User: My target is an ABM domain-containing protein from Actinomycetes: MIARIWSAIATEKGAEAYRSHFEGSVVPSLRSVPGHRGAYLMERDSEGSVEIEVVTLWESMAAIRAFAGSDVDTAVVEPAARAALTGFDDTVTHFTVAVDTVQ

The starting nanobody is: EVQLLESGGGLVQPGGSLRLSCAASGFFISIFLTSWVRQAPGKGPEWVSGIRGRNGNIYYADSVKGRFTISRDNSKNTLYLQMNSLRAEDTAVYYCAKTLRNGSDFTVVYRGQGTLVTVSS

Modelled complex:
């Protein structure tokens, strides 16, 4: 299992908008993608802003490549996310999940 | 808590060299994009150089290519900037920063208090 990790930053209002976009659009869209296994939207206060980390979980790099295209490290960032965020990384990081204890 | 502690700044003559260090805590530089950003007196911040965490890809601003070398020691969670062939226009406060990068745009998430580099005769 592969974790695909993406970073962004927003205002408090932007983080609320991003959360709504994530729940209303991103989550339903990902459920239909073959090899997608789950996601976490994580937030932390950062000196009056909200630091955002998104983890998506996948069966394989092949499943990610089918979703993200041949440039797998390029982030997929929809217009609504761009509108909600102060900044984001155009590149993602991938990790092999060596141990998974989540039920 | 994220902390970034810069050191190694000082007064140097044109053509001289300095090595800056940044001790990071609260995040791993081996995972996240970590950069040097400088701010000259009376000017806005300028991104200088960065290393992407996992893949180690290195980026430089055109103004410093060939003169500055960024490096890191992941085991010490420490970022470095070797500055050679220094010029008066390199005079600035140099900040170590956790950054996001979208194309040519950069966003500072965290930064230190900075270290002053003065290049003067």
């Amino acid at each position: 299992m592969i974790a695909r990790i993406w970073s962004a930053i927003a205002t408090e209002k932007g983080a609320e908008a991003y959360r709504s976009h994530f729940e209303g659009s991103v989550v339903p869209s990902l459920r239909s993608v073959p090899g997608h296994r789950g996601a976490y939207l994580m937030e932390r206060d950062s000196e009056g802003s909200v630091e955002i980390e998104v983890v998506t979980l996948w069966e394989s790099m092949a499943a990610i490549r089918a979703f993200a295209g041949s440039d797998v490290d390029t982030a997929v960032v929809e217009p609504a996310a761009r509108a909600a965020l102060t900044g984001f990384d155009d590149t993602v990081t991938h990790f092999t999940v060596a141990v998974d204890t989540v039920q | 808590e994220v902390q970034l502690l810069e050191s190694g700044g000082g007064l140097v003559q044109p053509g001289g060299s300095l090595r800056l260090s940044c001790a990071a805590s609260g995040f791993f530089i081996s995972i996240f994009l970590t950069s040097w950003v400088r701010q000259a007196p009376g000017k806005g911040p300028e991104w200088v150089s960065g290393i992407r965490g996992r893949n180690g890809n290195i980026y430089y601003a055109d103004s410093v290519k060939g003169r500055f070398t960024i490096s890191r020691d992941n085991s010490k969670n420490t970022l470095y900037l070797q500055m050679n062939s220094l010029r008066a226009e390199d005079t600035a406060v140099y900040y170590c920063a956790k950054t996001l990068r979208n194309g040519s745009d950069f966003t500072v998430v965290y930064r230190g208090q900075g270290t002053l580099v003065t290049v003067s005769s």

How does it sit on the target?

Model: All structures and binding effects here are computed, not measured. Numbering is sequential along each chain.

The nanobody mainly meets the target's strands. In CDR3, Leu100 rests against target Ser7, Ala8, Ile9, Phe88 and Asp89, while the backbones of Arg101 and Gly103 hydrogen-bond to target Asp90. Binder Lys98, Val109 and Tyr110 gather around target Glu51. In CDR2, Arg52 forms salt bridges with target Asp89 and Asp90. In CDR1, Ile31 and Phe32 touch target Phe95 and Glu53, respectively.

Each step makes substitutions in the incumbent, the best binder so far, and is compared with it.

User: What do Leu100Phe, Asn102Val and Val109Ala do?

Model: They are strongly disfavored by the calculation. Binder Asn102 originally touches target Phe88 and Asp90, and Val109 touches target Ile9 and Glu51. The variant has no reliable placement, so its contacts cannot explain the loss.

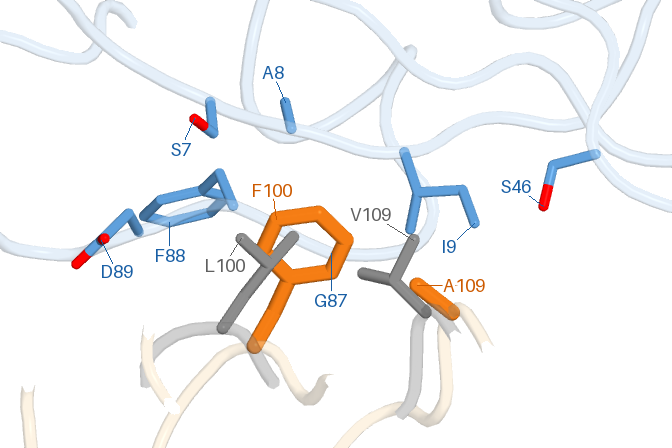
Leu100Phe and Val109Ala near target Ile9, Ser46 and Phe88, with old side chains gray, new ones orange and target residues blue. These views use one predicted model apiece and draw its polar contacts as dashes; the text follows the consensus of the predictions, so the two can differ.

User: And Thr107Val alone?

Model: Predicted binding is weaker. Thr107 only grazes target Ile9, Thr86 and Gly87. Valine replaces its hydroxyl with a methyl, but without a trustworthy bound structure the cause is unclear.

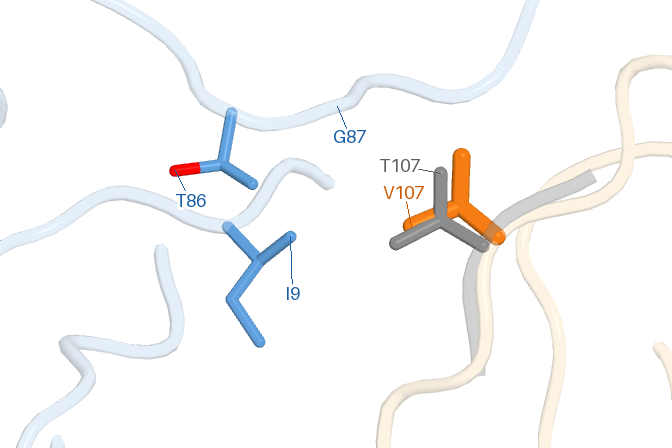
Thr107Val beside target Ile9, Thr86 and Gly87.

User: What about Arg54Ser, Leu100Phe and Val109Asp?

Model: This variant is much less likely to bind, by the model, and its position is uncertain. It gives up an arginine that touches target Thr93 and His94. Aspartate may also be repelled by target Glu51, though no substitution is isolated.

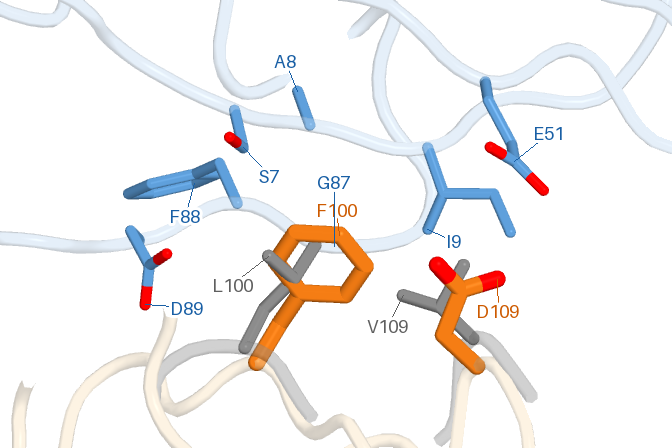
Leu100Phe and Val109Asp near target Ile9, Glu51 and Phe88.

User: How do Leu100Phe, Asn102Val and Thr107Leu fare?

Model: They are computed to be highly unfavorable, with no convincing complex. Replacing Leu100 and Asn102 could disturb their shared packing against target Phe88. The start remains the incumbent.

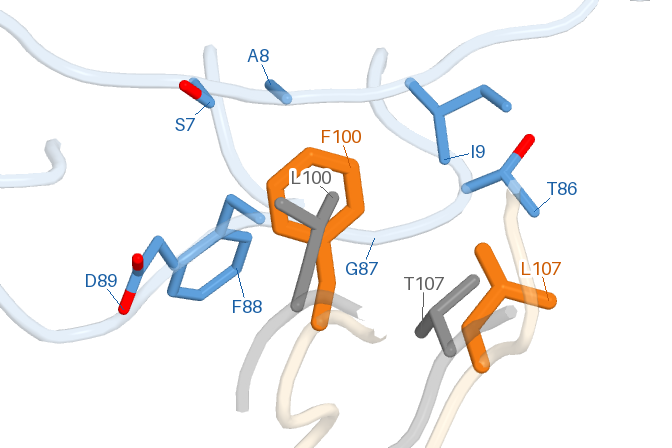
Leu100Phe and Thr107Leu near target Ile9, Thr86 and Phe88.

User: And Arg54Ser, Leu100Ile and Arg101Lys?

Model: The calculation favors them, and they are carried forward. Ser54 hydrogen-bonds to target Thr93, whereas arginine reaches the backbone of target His94. Ile100 trades target Ser7 and Ile9 for Gly87, and Lys101 keeps the backbone bond to target Asp90.

Elsewhere, binder Val109 and Tyr110 gain hydrogen bonds to target Ser46 and Asp45, while binder Arg52 loses its bonds to target Asp90 and Thr91. No single substitution can take the credit.

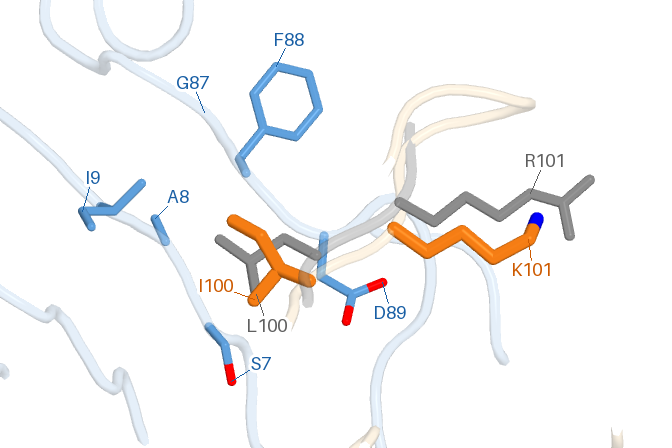
Leu100Ile and Arg101Lys near target Ala8, Gly87, Phe88 and Asp89.

User: What happens with Phe32Met, Arg52Leu and Val109Ile?

Model: Predicted binding is far weaker, and the model cannot place the binder with confidence. Leucine cannot keep Arg52's salt bridge to target Asp89. The other substitutions may disturb packing against target Glu53, Ile9 and Glu51.

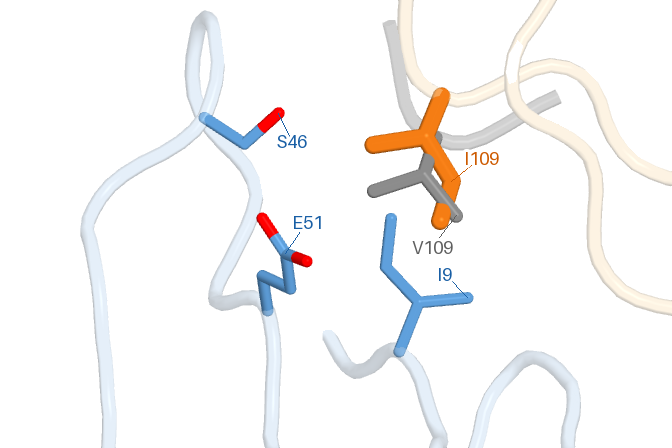
Val109Ile beside target Ile9, Ser46 and Glu51.

User: And Ile100Phe, Lys101Arg and Asn102Val?

Model: The set is strongly disfavored by the calculation. In the incumbent, these residues lie along target Gly87 to Asp90. That fit may be disrupted, but there is no dependable structure to show how.

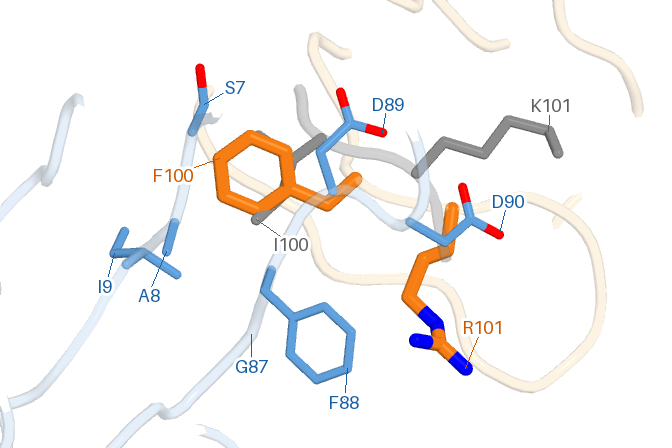
Ile100Phe and Lys101Arg near target Ala8, Phe88 and Asp90.

User: What about Ile100Leu, Asn102Gln and Tyr110Arg?

Model: Predicted binding is stronger, making this the incumbent. Leu100 regains target Ser7 and Ile9. Gln102, one carbon longer than asparagine, adds a hydrogen bond to the backbone of target Phe88. Arg110 exchanges tyrosine's contacts with target Arg44, Asp45, Ser46 and Glu51 for a salt bridge to target Glu47. Any of these could contribute.

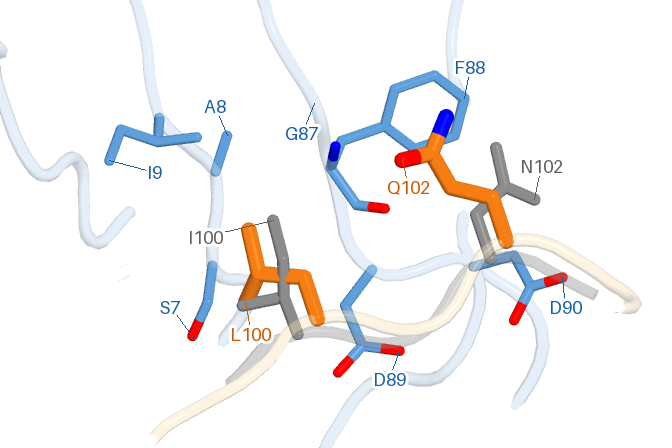
Ile100Leu and Asn102Gln near target Ser7, Ile9, Gly87 and Phe88.

User: How do Leu100Phe, Lys101Arg and Arg110Tyr compare?

Model: They are computed to be very unfavorable. Phe100 keeps leucine's partners and adds target Gly87, Arg101 keeps the backbone bond, and Tyr110 leaves target Glu47 for Ser46 and Glu51. However, binder Val109 loses target Ile9 and Ser46, and binder Lys98 loses a salt bridge to target Glu53. The bulkier Phe100 might be displacing the loop.

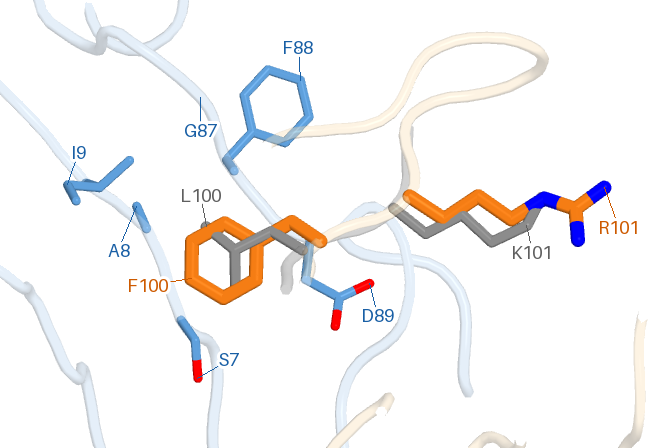
Leu100Phe and Lys101Arg near target Ile9, Gly87 and Asp89.

User: What does Arg52Tyr do alone?

Model: It makes the design less likely to bind, by the model. Tyrosine still touches target Thr91, but the salt bridge to target Asp89 becomes a hydrogen bond. Binder Arg110 also loses target Glu47, amid other shifts. This acidic patch seems to prefer a positive partner.

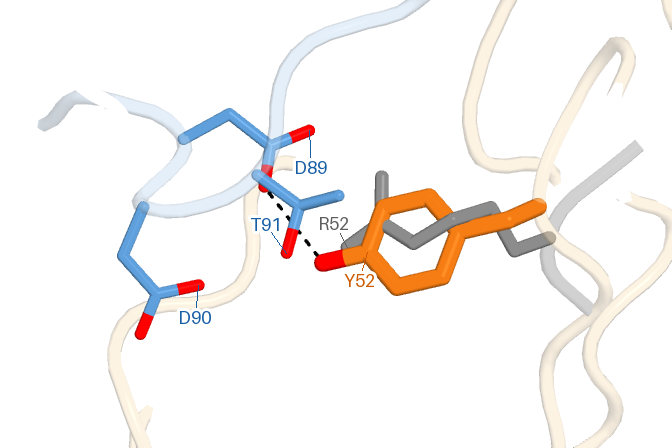
Arg52Tyr beside target Asp89, Asp90 and Thr91.

User: And Ile31Asp, Phe32Thr and Gln102Trp?

Model: The calculation disfavors them. Asp31 hardly reaches target Phe95, and Thr32 loses target Glu53. Trp102 lies against target Gly87, Phe88 and Asp90 but lacks glutamine's hydrogen bond. Reduced CDR1 packing and that missing bond are both plausible costs.

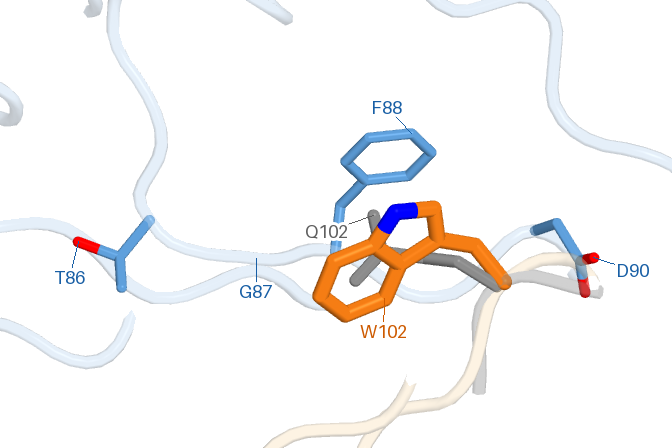
Gln102Trp beside target Gly87, Phe88 and Asp90.

User: What about Ile31Phe, Arg52Lys and Lys101Arg?

Model: Predicted binding weakens. Phe31 adds target Ile5 and Thr93, Lys52 keeps the salt bridge and hydrogen-bonds to target Thr91, and Arg101 adds a backbone bond to target Asp89. Binder Arg110 loses its packing against target Glu47, but the contacts, mostly gains, do not explain the result.

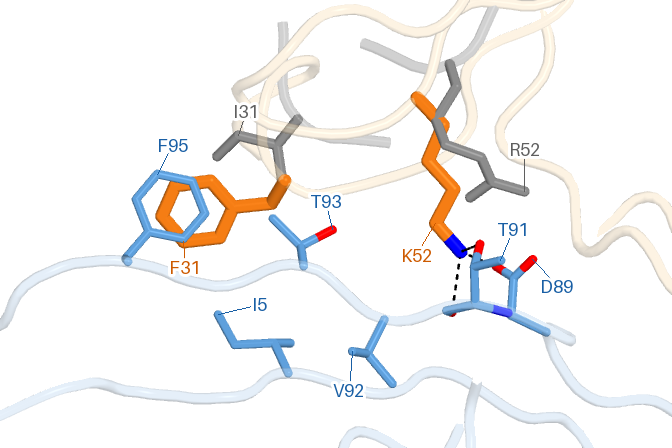
Arg52Lys and Ile31Phe near target Ile5, Asp89, Thr91 and Phe95.

User: And Ser54Tyr, Gly103His and Arg110Tyr?

Model: By the model, binding is much less likely, and no clear docking emerges. The replaced residues contact target Thr93, Asp90 and Glu47, respectively. Histidine may not tolerate the backbone shape that glycine allows, though that effect is not isolated.

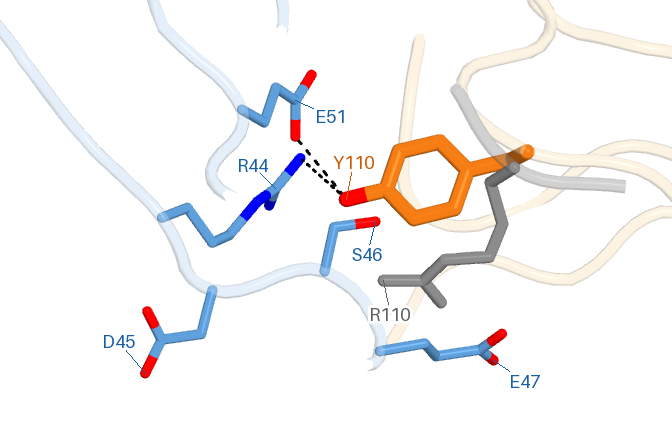
Arg110Tyr beside target Ser46, Glu47 and Glu51.

User: What does Arg110Trp do alone?

Model: It is computed to be favorable and joins the incumbent. The salt bridge to target Glu47 goes, but tryptophan spreads across target Arg44, Asp45, Ser46 and Glu51, hydrogen-bonding to the last. A broad ring with a hydrogen-bond donor appears to suit this surface better than the charge pair.

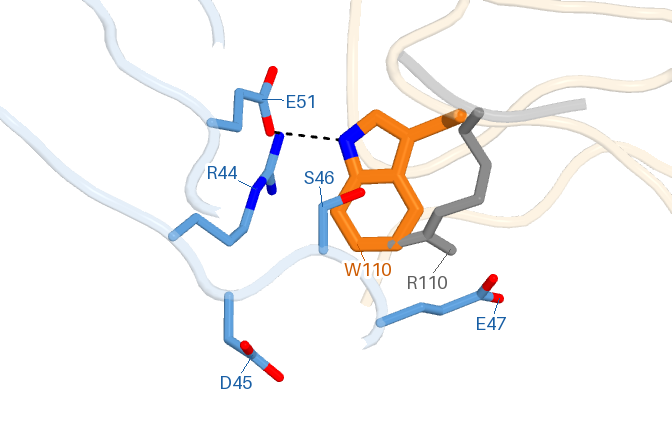
Arg110Trp beside target Arg44, Asp45, Ser46, Glu47 and Glu51.

User: How about Phe32Leu, Ser54Asp and Trp110Asn?

Model: They are heavily disfavored by the calculation, which leaves the bound arrangement unresolved. Losing the rings that cover target Glu53 and the surface around Ser46 may matter, as may putting a charge beside target Thr93.

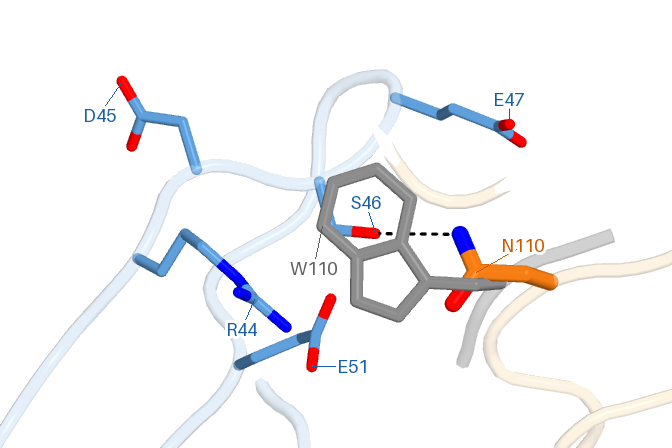
Trp110Asn beside target Arg44, Ser46 and Glu51.

User: And Ile31Phe, Lys101Arg and Gln102Val?

Model: Predicted binding is much weaker. Phe31 still touches target Phe95, and Arg101 still bonds to target Asp90. Val102 stays against target Phe88, but its side chain cannot hydrogen-bond to that backbone, a possible cause of the drop.

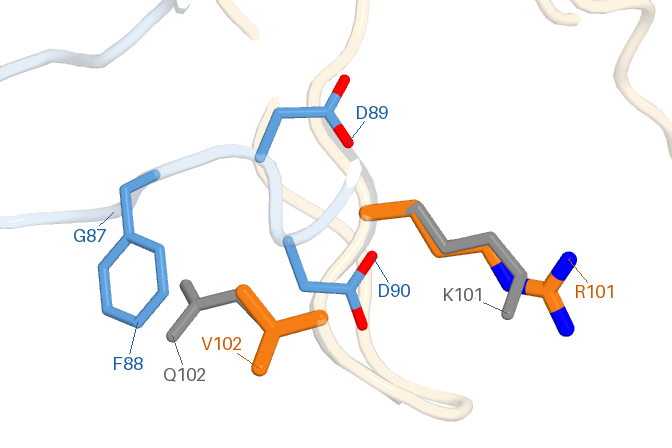
Lys101Arg and Gln102Val near target Phe88, Asp89 and Asp90.

User: Which design ranks highest overall?

Model: The incumbent from the Arg110Trp step does, with far stronger predicted binding than the start. It differs from the start by Arg54Ser, Arg101Lys, Asn102Gln and Tyr110Trp.

Its sequence is: EVQLLESGGGLVQPGGSLRLSCAASGFFISIFLTSWVRQAPGKGPEWVSGIRGSNGNIYYADSVKGRFTISRDNSKNTLYLQMNSLRAEDTAVYYCAKTLKQGSDFTVVWRGQGTLVTVSS

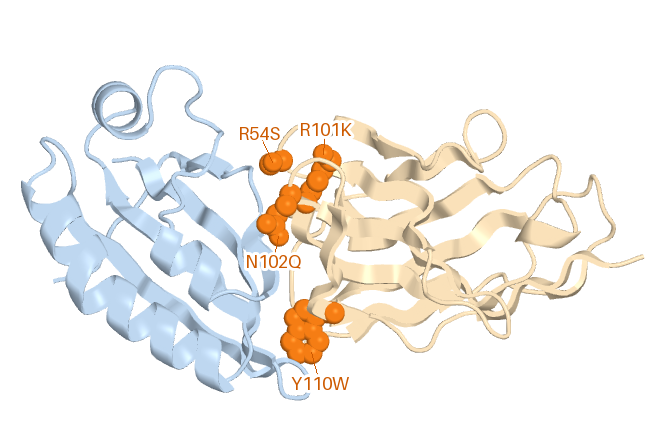
The whole final complex, with the target pale blue, the binder pale orange and side chains that differ from the start as orange spheres.

User: What does this target want from a binder?

Model: The predictions favor an interface carried mainly by CDR3. Leu100 fits against target Ser7 to Ile9 and Phe88, Gln102 reaches the backbone of target Phe88, and the backbones of Lys101 and Gly103 hold target Asp90. Val109 and the broad ring of Trp110 pack around target Glu51.

They also favor positive side chains facing the target's acids: Arg52 at target Asp89, and Lys98 at target Glu51 and Glu53. Hydrophobic binder residues at 31 and 32 and a small polar one at 54 complete the best design.

The predictions argue directly against Arg52Tyr and Thr107Val. Every variant with Phe100 or Val102 in the binder is strongly disfavored, and every return to Arg101 is disfavored too. Those are best avoided, although each appears only alongside other substitutions.